# Reading a minibinder interface on a peptidase M16 domain

An arginine stands on the strands of this site, offering a charged tip for salt bridges and a long stem for nonpolar contact. It belongs to the target, a peptidase M16 C-terminal domain-containing protein from Pedobacter. The starting design was a 65-residue minibinder that laid its second and third helices across those strands.

Target sequence: MKEPVSFKLKNGLTVVVAQNVGLGKIYSRLTIENQTDDSQKVAAQILENFLNSKATKFNEGMLENGKPVARVSMTFNEANAATTINAFEQTLSFVSSSFINPEITKEAFDEMKSTYTGNKADLASITIKDLQDFYHKNFKASDAYITIAGDITPSTAKLITNRVFGDWKTETAL

Starting binder: DDLERMLEPFKDYNVEDFDDLYEIVQFFFKSVSKFSKSSKSSKSSSERRLEEVLYIKELLKLLSK

Folding the sequences together gives this model.
């Protein structure tokens, strides 16, 4: 009976892998263990709307011969992915680029605000700096873990997670 | 056994259909989150992570049958 394998990347990201051969699929859940105070609630909602929009477009494009090979959903602090074996690294790369180094330009910020469905007075008080501060406070690899279950060996999972998440900076120069 | 009872509502789903399979897995991810939150004070972070991955592993074993 193989037990789950746990390891930590140099950036502090915890990875837990449970191999299960059978369906030819891999399920992953990336969780950022942080707490958002009330002052960042609007920023978190705007970010979540943006991430949902990106996930929807990614899912629409993840087809092989007309059949889905991946499905991602994201909140502001959680990403869930189901993939075939062959789509696993590409899908985790999408998750990485979505959470770790989103480019928050003025144009992207204005688009994020246009998708916000909550109180517009609260929206008017949010700046691009508020989103950048939210990211710097809440998106750190040392506060995160990813659980991986499915048709993948721990050694392959280690190789892929190092490749995909290894550049995620968790501790800036203090 | 408890996983088999929780899977009963999904017995008509086709696990080869990726949308059906994804819906099942998402339901069980949400269930794990609820358990972790309700017992958070009595368990370490690493214990919760291990329980989560073992729970999903058992789900995948049942779906492979």
């Amino acid at each position: 009976m193989k037990e789950p394998v746990s390891f930590k990347l140099k950036n502090g990201l915890t990875v837990v892998v449970a191999q299960n051969v059978g369906l030819g699929k891999i399920y992953s859940r990336l969780t950022i263990e942080n707490q958002t105070d009330d002052s960042q609630k609007v920023a978190a909602q705007i970010l979540e709307n943006f991430l949902n929009s990106k996930a929807t477009k990614f899912n629409e494009g993840m087809l092989e011969n007309g059949k889905p090979v991946a499905r991602v959903s994201m909140t502001f602090n959680e990403a869930n992915a189901a993939t075939t074996i062959n789509a696993f690294e590409q899908t985790l790369s999408f998750v990485s680029s979505s959470f770790i180094n989103p480019e928050i330009t003025k144009e992207a910020f204005d688009e994020m605000k246009s998708t916000y469905t909550g109180n517009k007075a609260d929206l008017a008080s949010i700046t691009i700096k508020d989103l950048q501060d939210f990211y710097h406070k809440n998106f750190k690899a040392s506060d995160a873990y990813i659980t991986i279950a499915g048709d993948i060996t721990p050694s392959t999972a280690k190789l892929i997670t190092n490749r995909v998440f290894g550049d995620w900076k968790t501790e800036t120069a203090l | 056994d408890d996983l088999e009872r929780m899977l009963e509502p999904f017995k008509d789903y086709n696990v080869e259909d990726f949308d059906d399979l994804y819906e099942i897995v998402q339901f069980f991810f949400k269930s794990v989150s609820k358990f972790s939150k309700s017992s958070k004070s009595s368990k370490s972070s690493s214990e919760r992570r291990l329980e989560e991955v073992l729970y999903i592993k058992e789900l995948l074993k049942l779906l492979s049958k």

None of these binders was made or assayed, so every structure and binding effect here is a computed prediction.

In the starting model, that arginine, target R29, lay against binder F29 and paired with binder E52. Each round made one or more changes to the current lead, the best binder so far, and was judged against it.

## Helix 2 and the area around target P68

In the F18I variant of round 1, predicted recognition of the target was greatly improved over the starting design. On helix 2, the phenylalanine had touched target K25, P68, V69, A82 and T83. Isoleucine kept these and added A70, R71 and T84, while binder E23 gained a salt bridge to target R71. A compact side chain branched near the backbone probably fitted here more closely than a flat ring. This variant became the current lead.

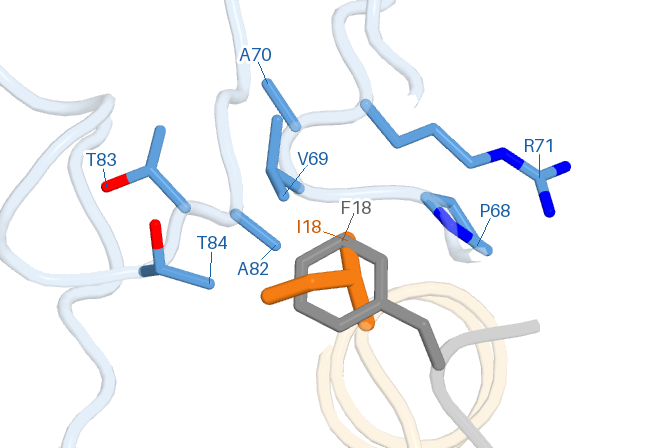
F18I, with the old side chain gray, the new one orange, and target residues including P68, V69, A70 and T84 blue. Dashes in these pictures mark polar contacts in a single prediction; the text follows the consensus of the predictions, so the two can differ.

## The polar contacts of both helices

Following D17E, E52K and L60A in round 2, the modelled complex showed severely impaired binding, and the binder shifted position. On helix 3, E52 had paired with target R29 and hydrogen-bonded to Y145 and T147. Lysine kept only Y145 and brought a positive charge toward the arginine. Alanine gave up L60's hold on target L23 and A149, while loop position 17 still only grazed target K25. Either helix 3 change could have been costly.

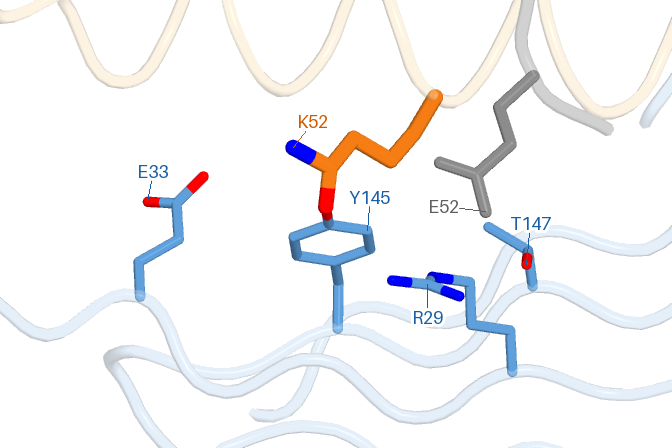
E52K beside target R29, E33, Y145 and T147.

Predicted binding after Y22F and Q26I, both on helix 2, was about the same in round 3. Phenylalanine lost the hydrogen bond to target S73 but lay against R71, V72, S73, N80 and A82. Isoleucine replaced hydrogen bonds to target Y27 and N80 with simple contact at N80. Nonpolar contact may have offset the lost bonds. The current lead stayed.

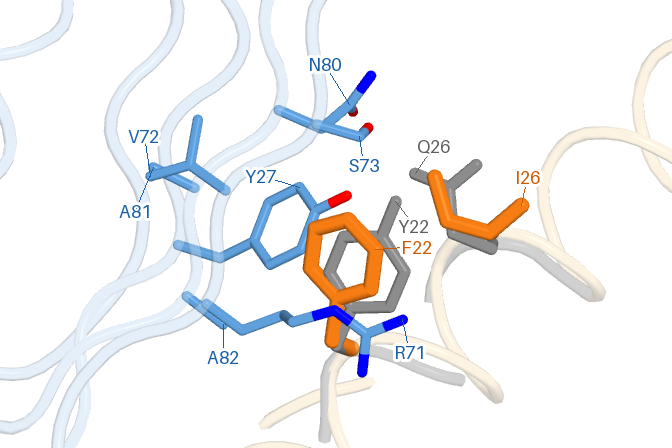
Y22F and Q26I near target Y27, R71, S73 and N80.

## Helix 3 opposite target R29 and A149

In round 4's variant with E52W, L54E and L60Y, computed recognition was far poorer than in the current lead. Tryptophan rested against target R29 without the glutamate's salt bridge or hydrogen bonds. Position 54 lost its faint contact with target M1. Y60 added target N20, G150 and a hydrogen bond to the A149 backbone, but those gains did not rescue the combination.

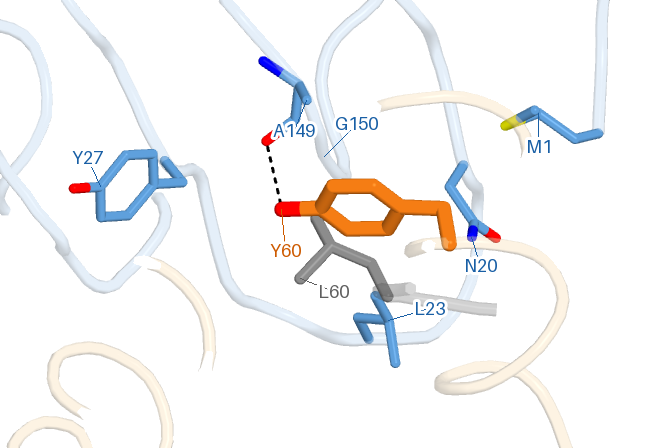
L60Y among target N20, L23, A149 and G150.

Following E52F alone in round 5, the complex was expected to show impaired binding. The ring touched target R29, but the salt bridge and the hydrogen bonds to Y145 and T147 vanished. This suggested that position 52 needed polar bonding with its neighbors, which nonpolar bulk could not replace.

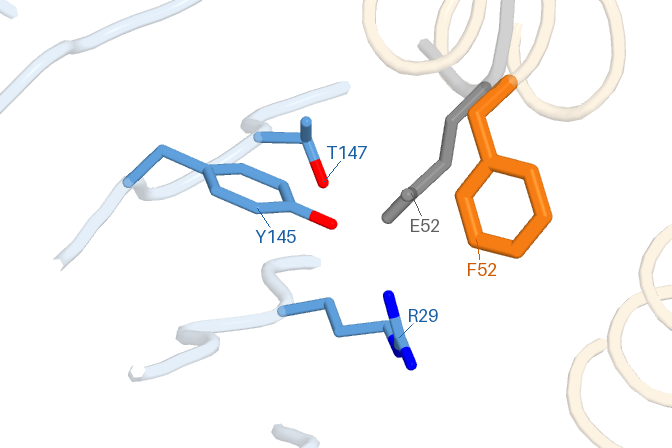
E52F facing target R29, Y145 and T147.

## The patches around target E33 and K25

Binding after L21A and R49N in round 6 was predicted to be much weaker, with no reliable placement of the binder. In the current lead, L21 on helix 2 had covered target K25 and A82, and R49 on helix 3 had paired with target E33 and lain along Y145. Alanine removed bulk and asparagine removed charge and reach, but their effects could not be separated.

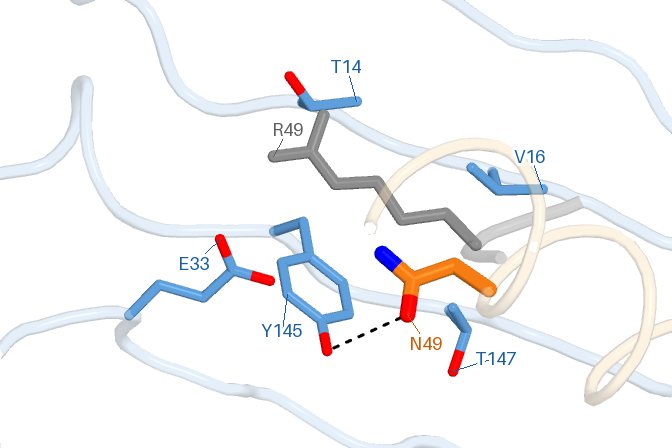
R49N with target E33, Y145 and T147.

In the I18F, E23S and R49E variant of round 7, modelled recognition was far poorer, and the binding position was again uncertain. The changes undid round 1, removed the acid that paired with target R71, and put a negative charge where R49 had met target E33. Each was a plausible contributor.

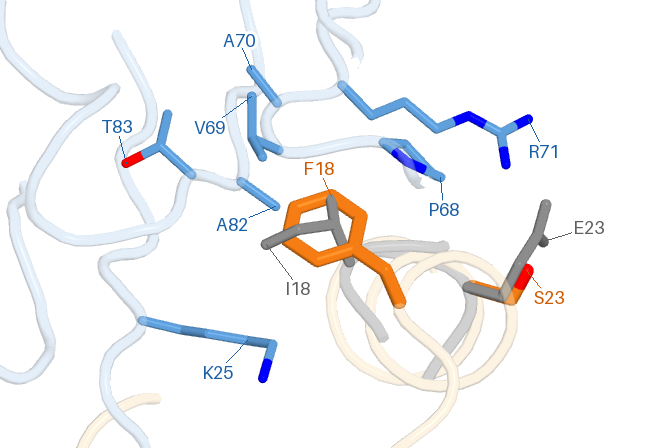
I18F and E23S near target K25, P68, V69 and R71.

## The target's N-terminus

Following D2E, F29L and K57Q in round 8, the complex showed essentially unchanged predicted binding. Binder position 2, in a loop, made no lasting contact either way, and leucine met target R29 as phenylalanine had. On helix 3, glutamine kept the lysine's contacts with target M1 and A18 and added hydrogen bonds to the backbone of K2 and Q19. The extra bonds brought no evident net gain, and the set was dropped.

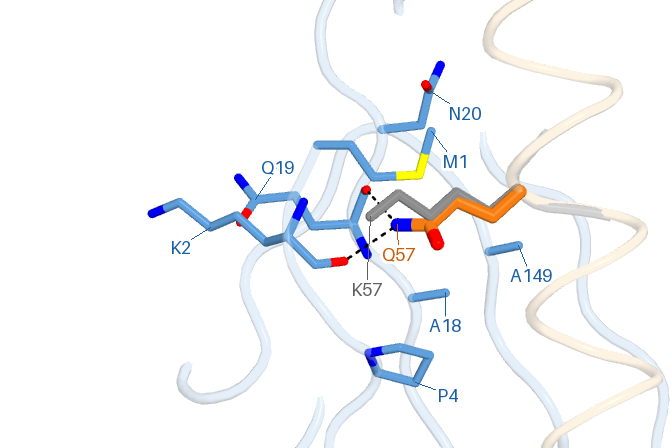
K57Q beside target M1, K2, A18 and Q19.

## The target surface under helix 2

Computed binding after I18Q in round 9 was much weaker. Of the isoleucine's broad footprint, only target P68 remained, and binder E23 lost its salt bridge to target R71. A flexible, polar amide apparently could not fill this largely nonpolar spot.

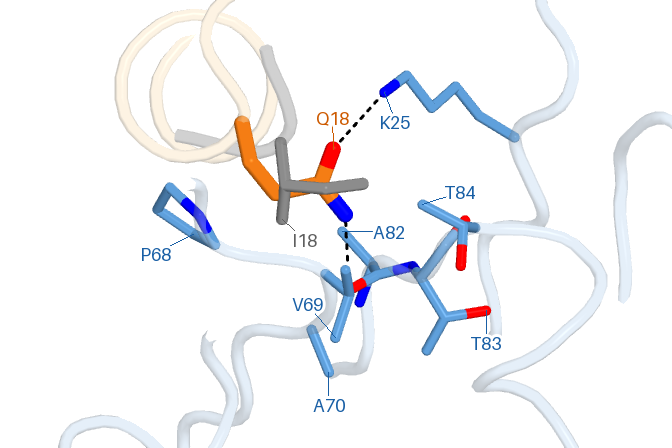
I18Q with target K25, P68, V69 and T83.

In round 10's I18L variant, predicted recognition was also far poorer. Leucine kept most of the isoleucine's partners but lost target R71 and T84, and binder L21 slipped off target A82. The two side chains are isomers, so shape probably mattered: isoleucine branches at the beta carbon, while leucine and phenylalanine widen farther out.

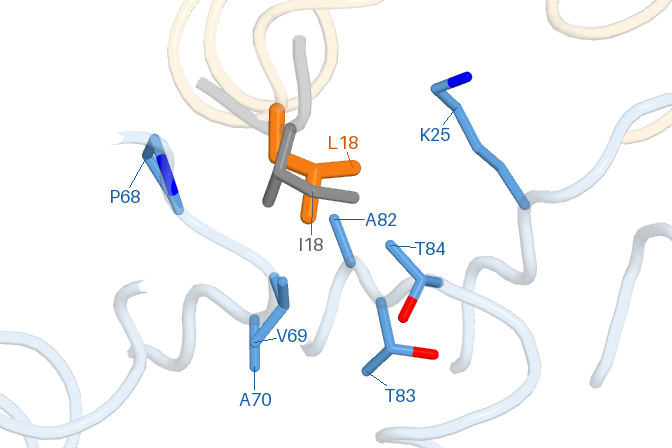
I18L among target P68, V69, A70, T83 and T84.

Following L21F and F29L in round 11, the modelled complex showed improved binding. F21 kept target K25 and A82 and reached Y27, while position 29 moved from target R29 to Y27. In the neighboring loop, binder E16 gained a salt bridge to target K25. F29L had been part of a neutral set in round 8, which hinted that the new ring against Y27 helped, although L21F was never tried alone. Both changes entered the current lead.

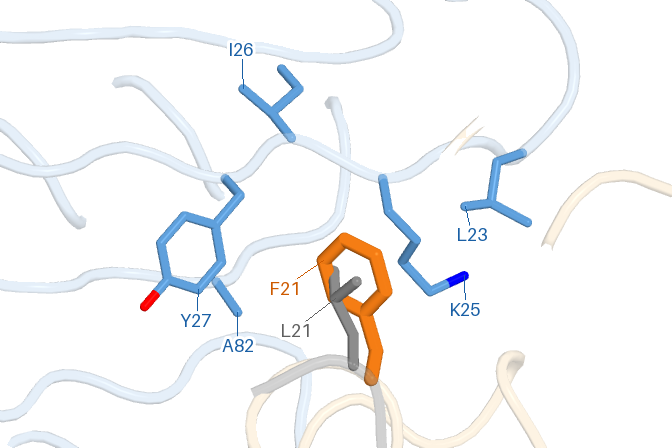
L21F beside target K25, I26, Y27 and A82.

## Target P4 and the charged partners

Binding after L50Y, I56L and K57Q, all on helix 3, was expected to be about the same in round 12. Positions 50 and 56 kept their respective partners, target P4 and A149. Glutamine exchanged the salt bridge that K57 made with target E3 in this lead for contact with M1 and a hydrogen bond to the K2 backbone. The trade looked even, and the current lead stayed.

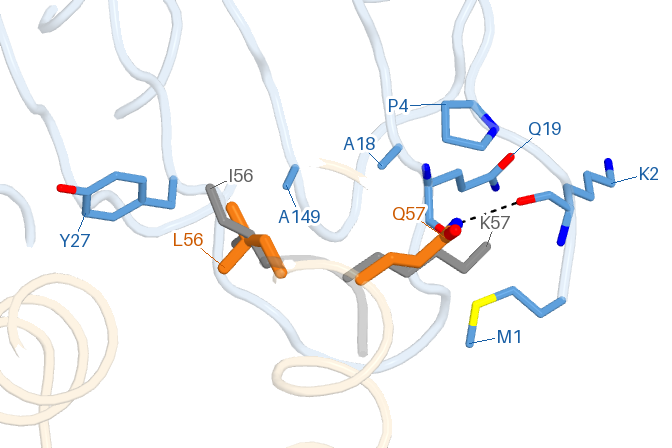
K57Q and I56L with target M1, K2, Q19 and A149.

In the E23D variant of round 13, computed recognition roughly equalled that of the current lead. The shorter acid on helix 2 still paired with target R71, suggesting that this position tolerated either length. E23 was retained.

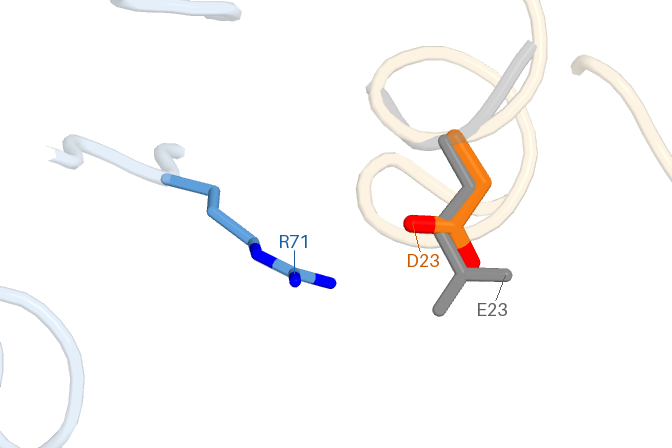
E23D opposite target R71.

Following L29F, R49K and E52D in round 14, the complex showed impaired predicted binding. F29 touched target R29 as well as Y27, and lysine preserved the arginine's contacts with target E33 and Y145. Aspartate still paired with target R29 but lost the hydrogen bonds to Y145 and T147. Its shorter reach was a plausible cause, though it was not isolated.

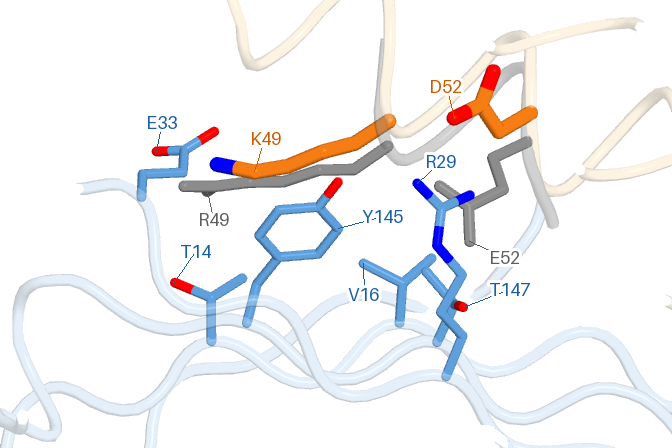
R49K and E52D facing target R29, E33, Y145 and T147.

## The edge around target L23

Modelled binding after E16Y, L50Y and K57Q in round 15 was stronger. In the loop before helix 2, Y16 gave up the salt bridge to target K25, made a backbone hydrogen bond to that residue instead, and lay against target L23. Y50 stayed on target P4, and Q57 traded the E3 salt bridge as before. Those two changes had accompanied I56L in neutral round 12, so Y16 covering a nonpolar side chain was the likeliest, though unproven, source of the gain. All three were carried into the current lead.

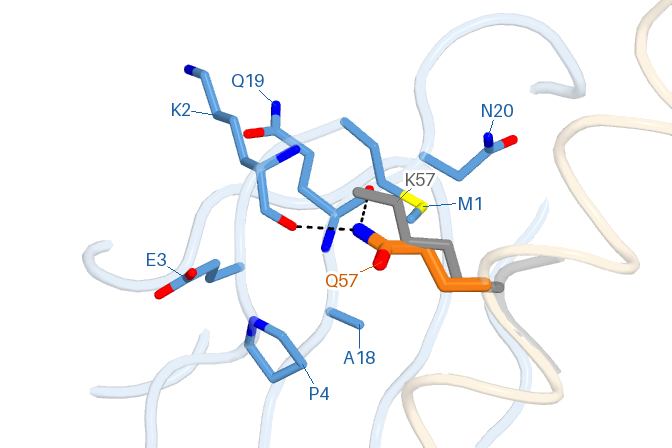
K57Q among target M1, K2, E3, A18 and Q19.

## Helix 3 across target T147 and A149

In round 16's E52Q and L60I variant, predicted recognition was poorer than in the current lead. Glutamine kept the hydrogen bond to target T147 but lost the salt bridge to R29. Isoleucine held target N20 and A149 but no longer reached L23.

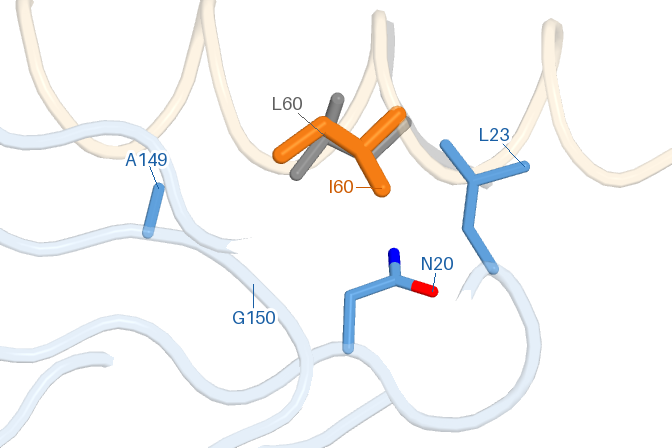
L60I near target N20, L23 and A149.

Following E52Q alone in round 17, the complex showed roughly unchanged computed binding. Glutamine hydrogen-bonded to target R29 in place of the salt bridge and let go of T147. A polar group with glutamate's reach apparently sufficed here, even without charge. That pointed to L60I, alone or in combination, for the previous round's loss. The current lead kept E52.

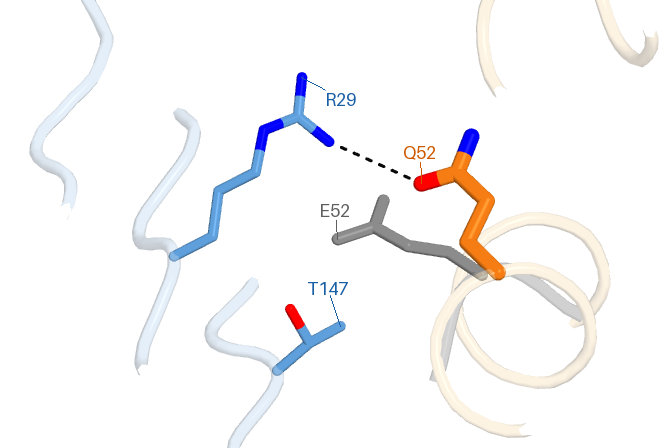
E52Q with target R29 and T147.

Binding after E23D, V53G and L60I in round 18 was predicted to be weaker. D23 still paired with target R71, and I60 this time retained the leucine's partners. V53 had nestled among target P4, V16, A18, T147 and A149, a patch that glycine only brushed. Glycine also tends to destabilize helices, making it a likely contributor, although L60I may have shared the cost.

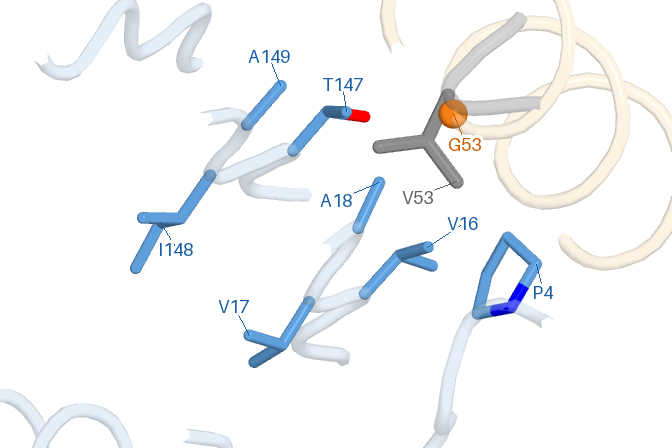
V53G over target P4, V16, A18, T147 and A149.

## The whole interface

The best design overall was the lead from round 15, carrying E16Y, F18I, L21F, F29L, L50Y and K57Q. Its interface was modelled with confidence, and its predicted binding was far better than that of the start.

Final binder: DDLERMLEPFKDYNVYDIDDFYEIVQFFLKSVSKFSKSSKSSKSSSERRYEEVLYIQELLKLLSK

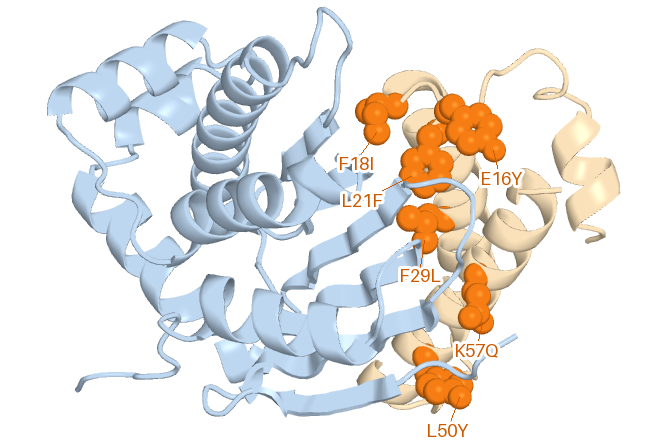
The final complex, with the target pale blue, the binder pale orange, and side chains that differ from the start shown as orange spheres.

Around helix 2, the predictions favored isoleucine at binder position 18, against target P68, V69 and A70. Phenylalanine, leucine and glutamine all fared much worse there. They also favored, as parts of combined changes, aromatic rings at position 21, beside target Y27, and position 16, over target L23. Either acid at position 23 served target R71.

On helix 3, the predictions favored glutamate at position 52, facing target R29 and T147, with glutamine a tolerated substitute. Rings, lysine and aspartate there appeared only in poorer designs. Evidence from combined changes also supported a positive residue at 49 for target E33, valine at 53 on the nonpolar strand patch, and leucine at 60 between target L23 and A149. Overall, the predictions favored closely fitted nonpolar side chains flanking a polar center, and argued against stripping away that nonpolar cover or reversing the charges that face target R29 and E33.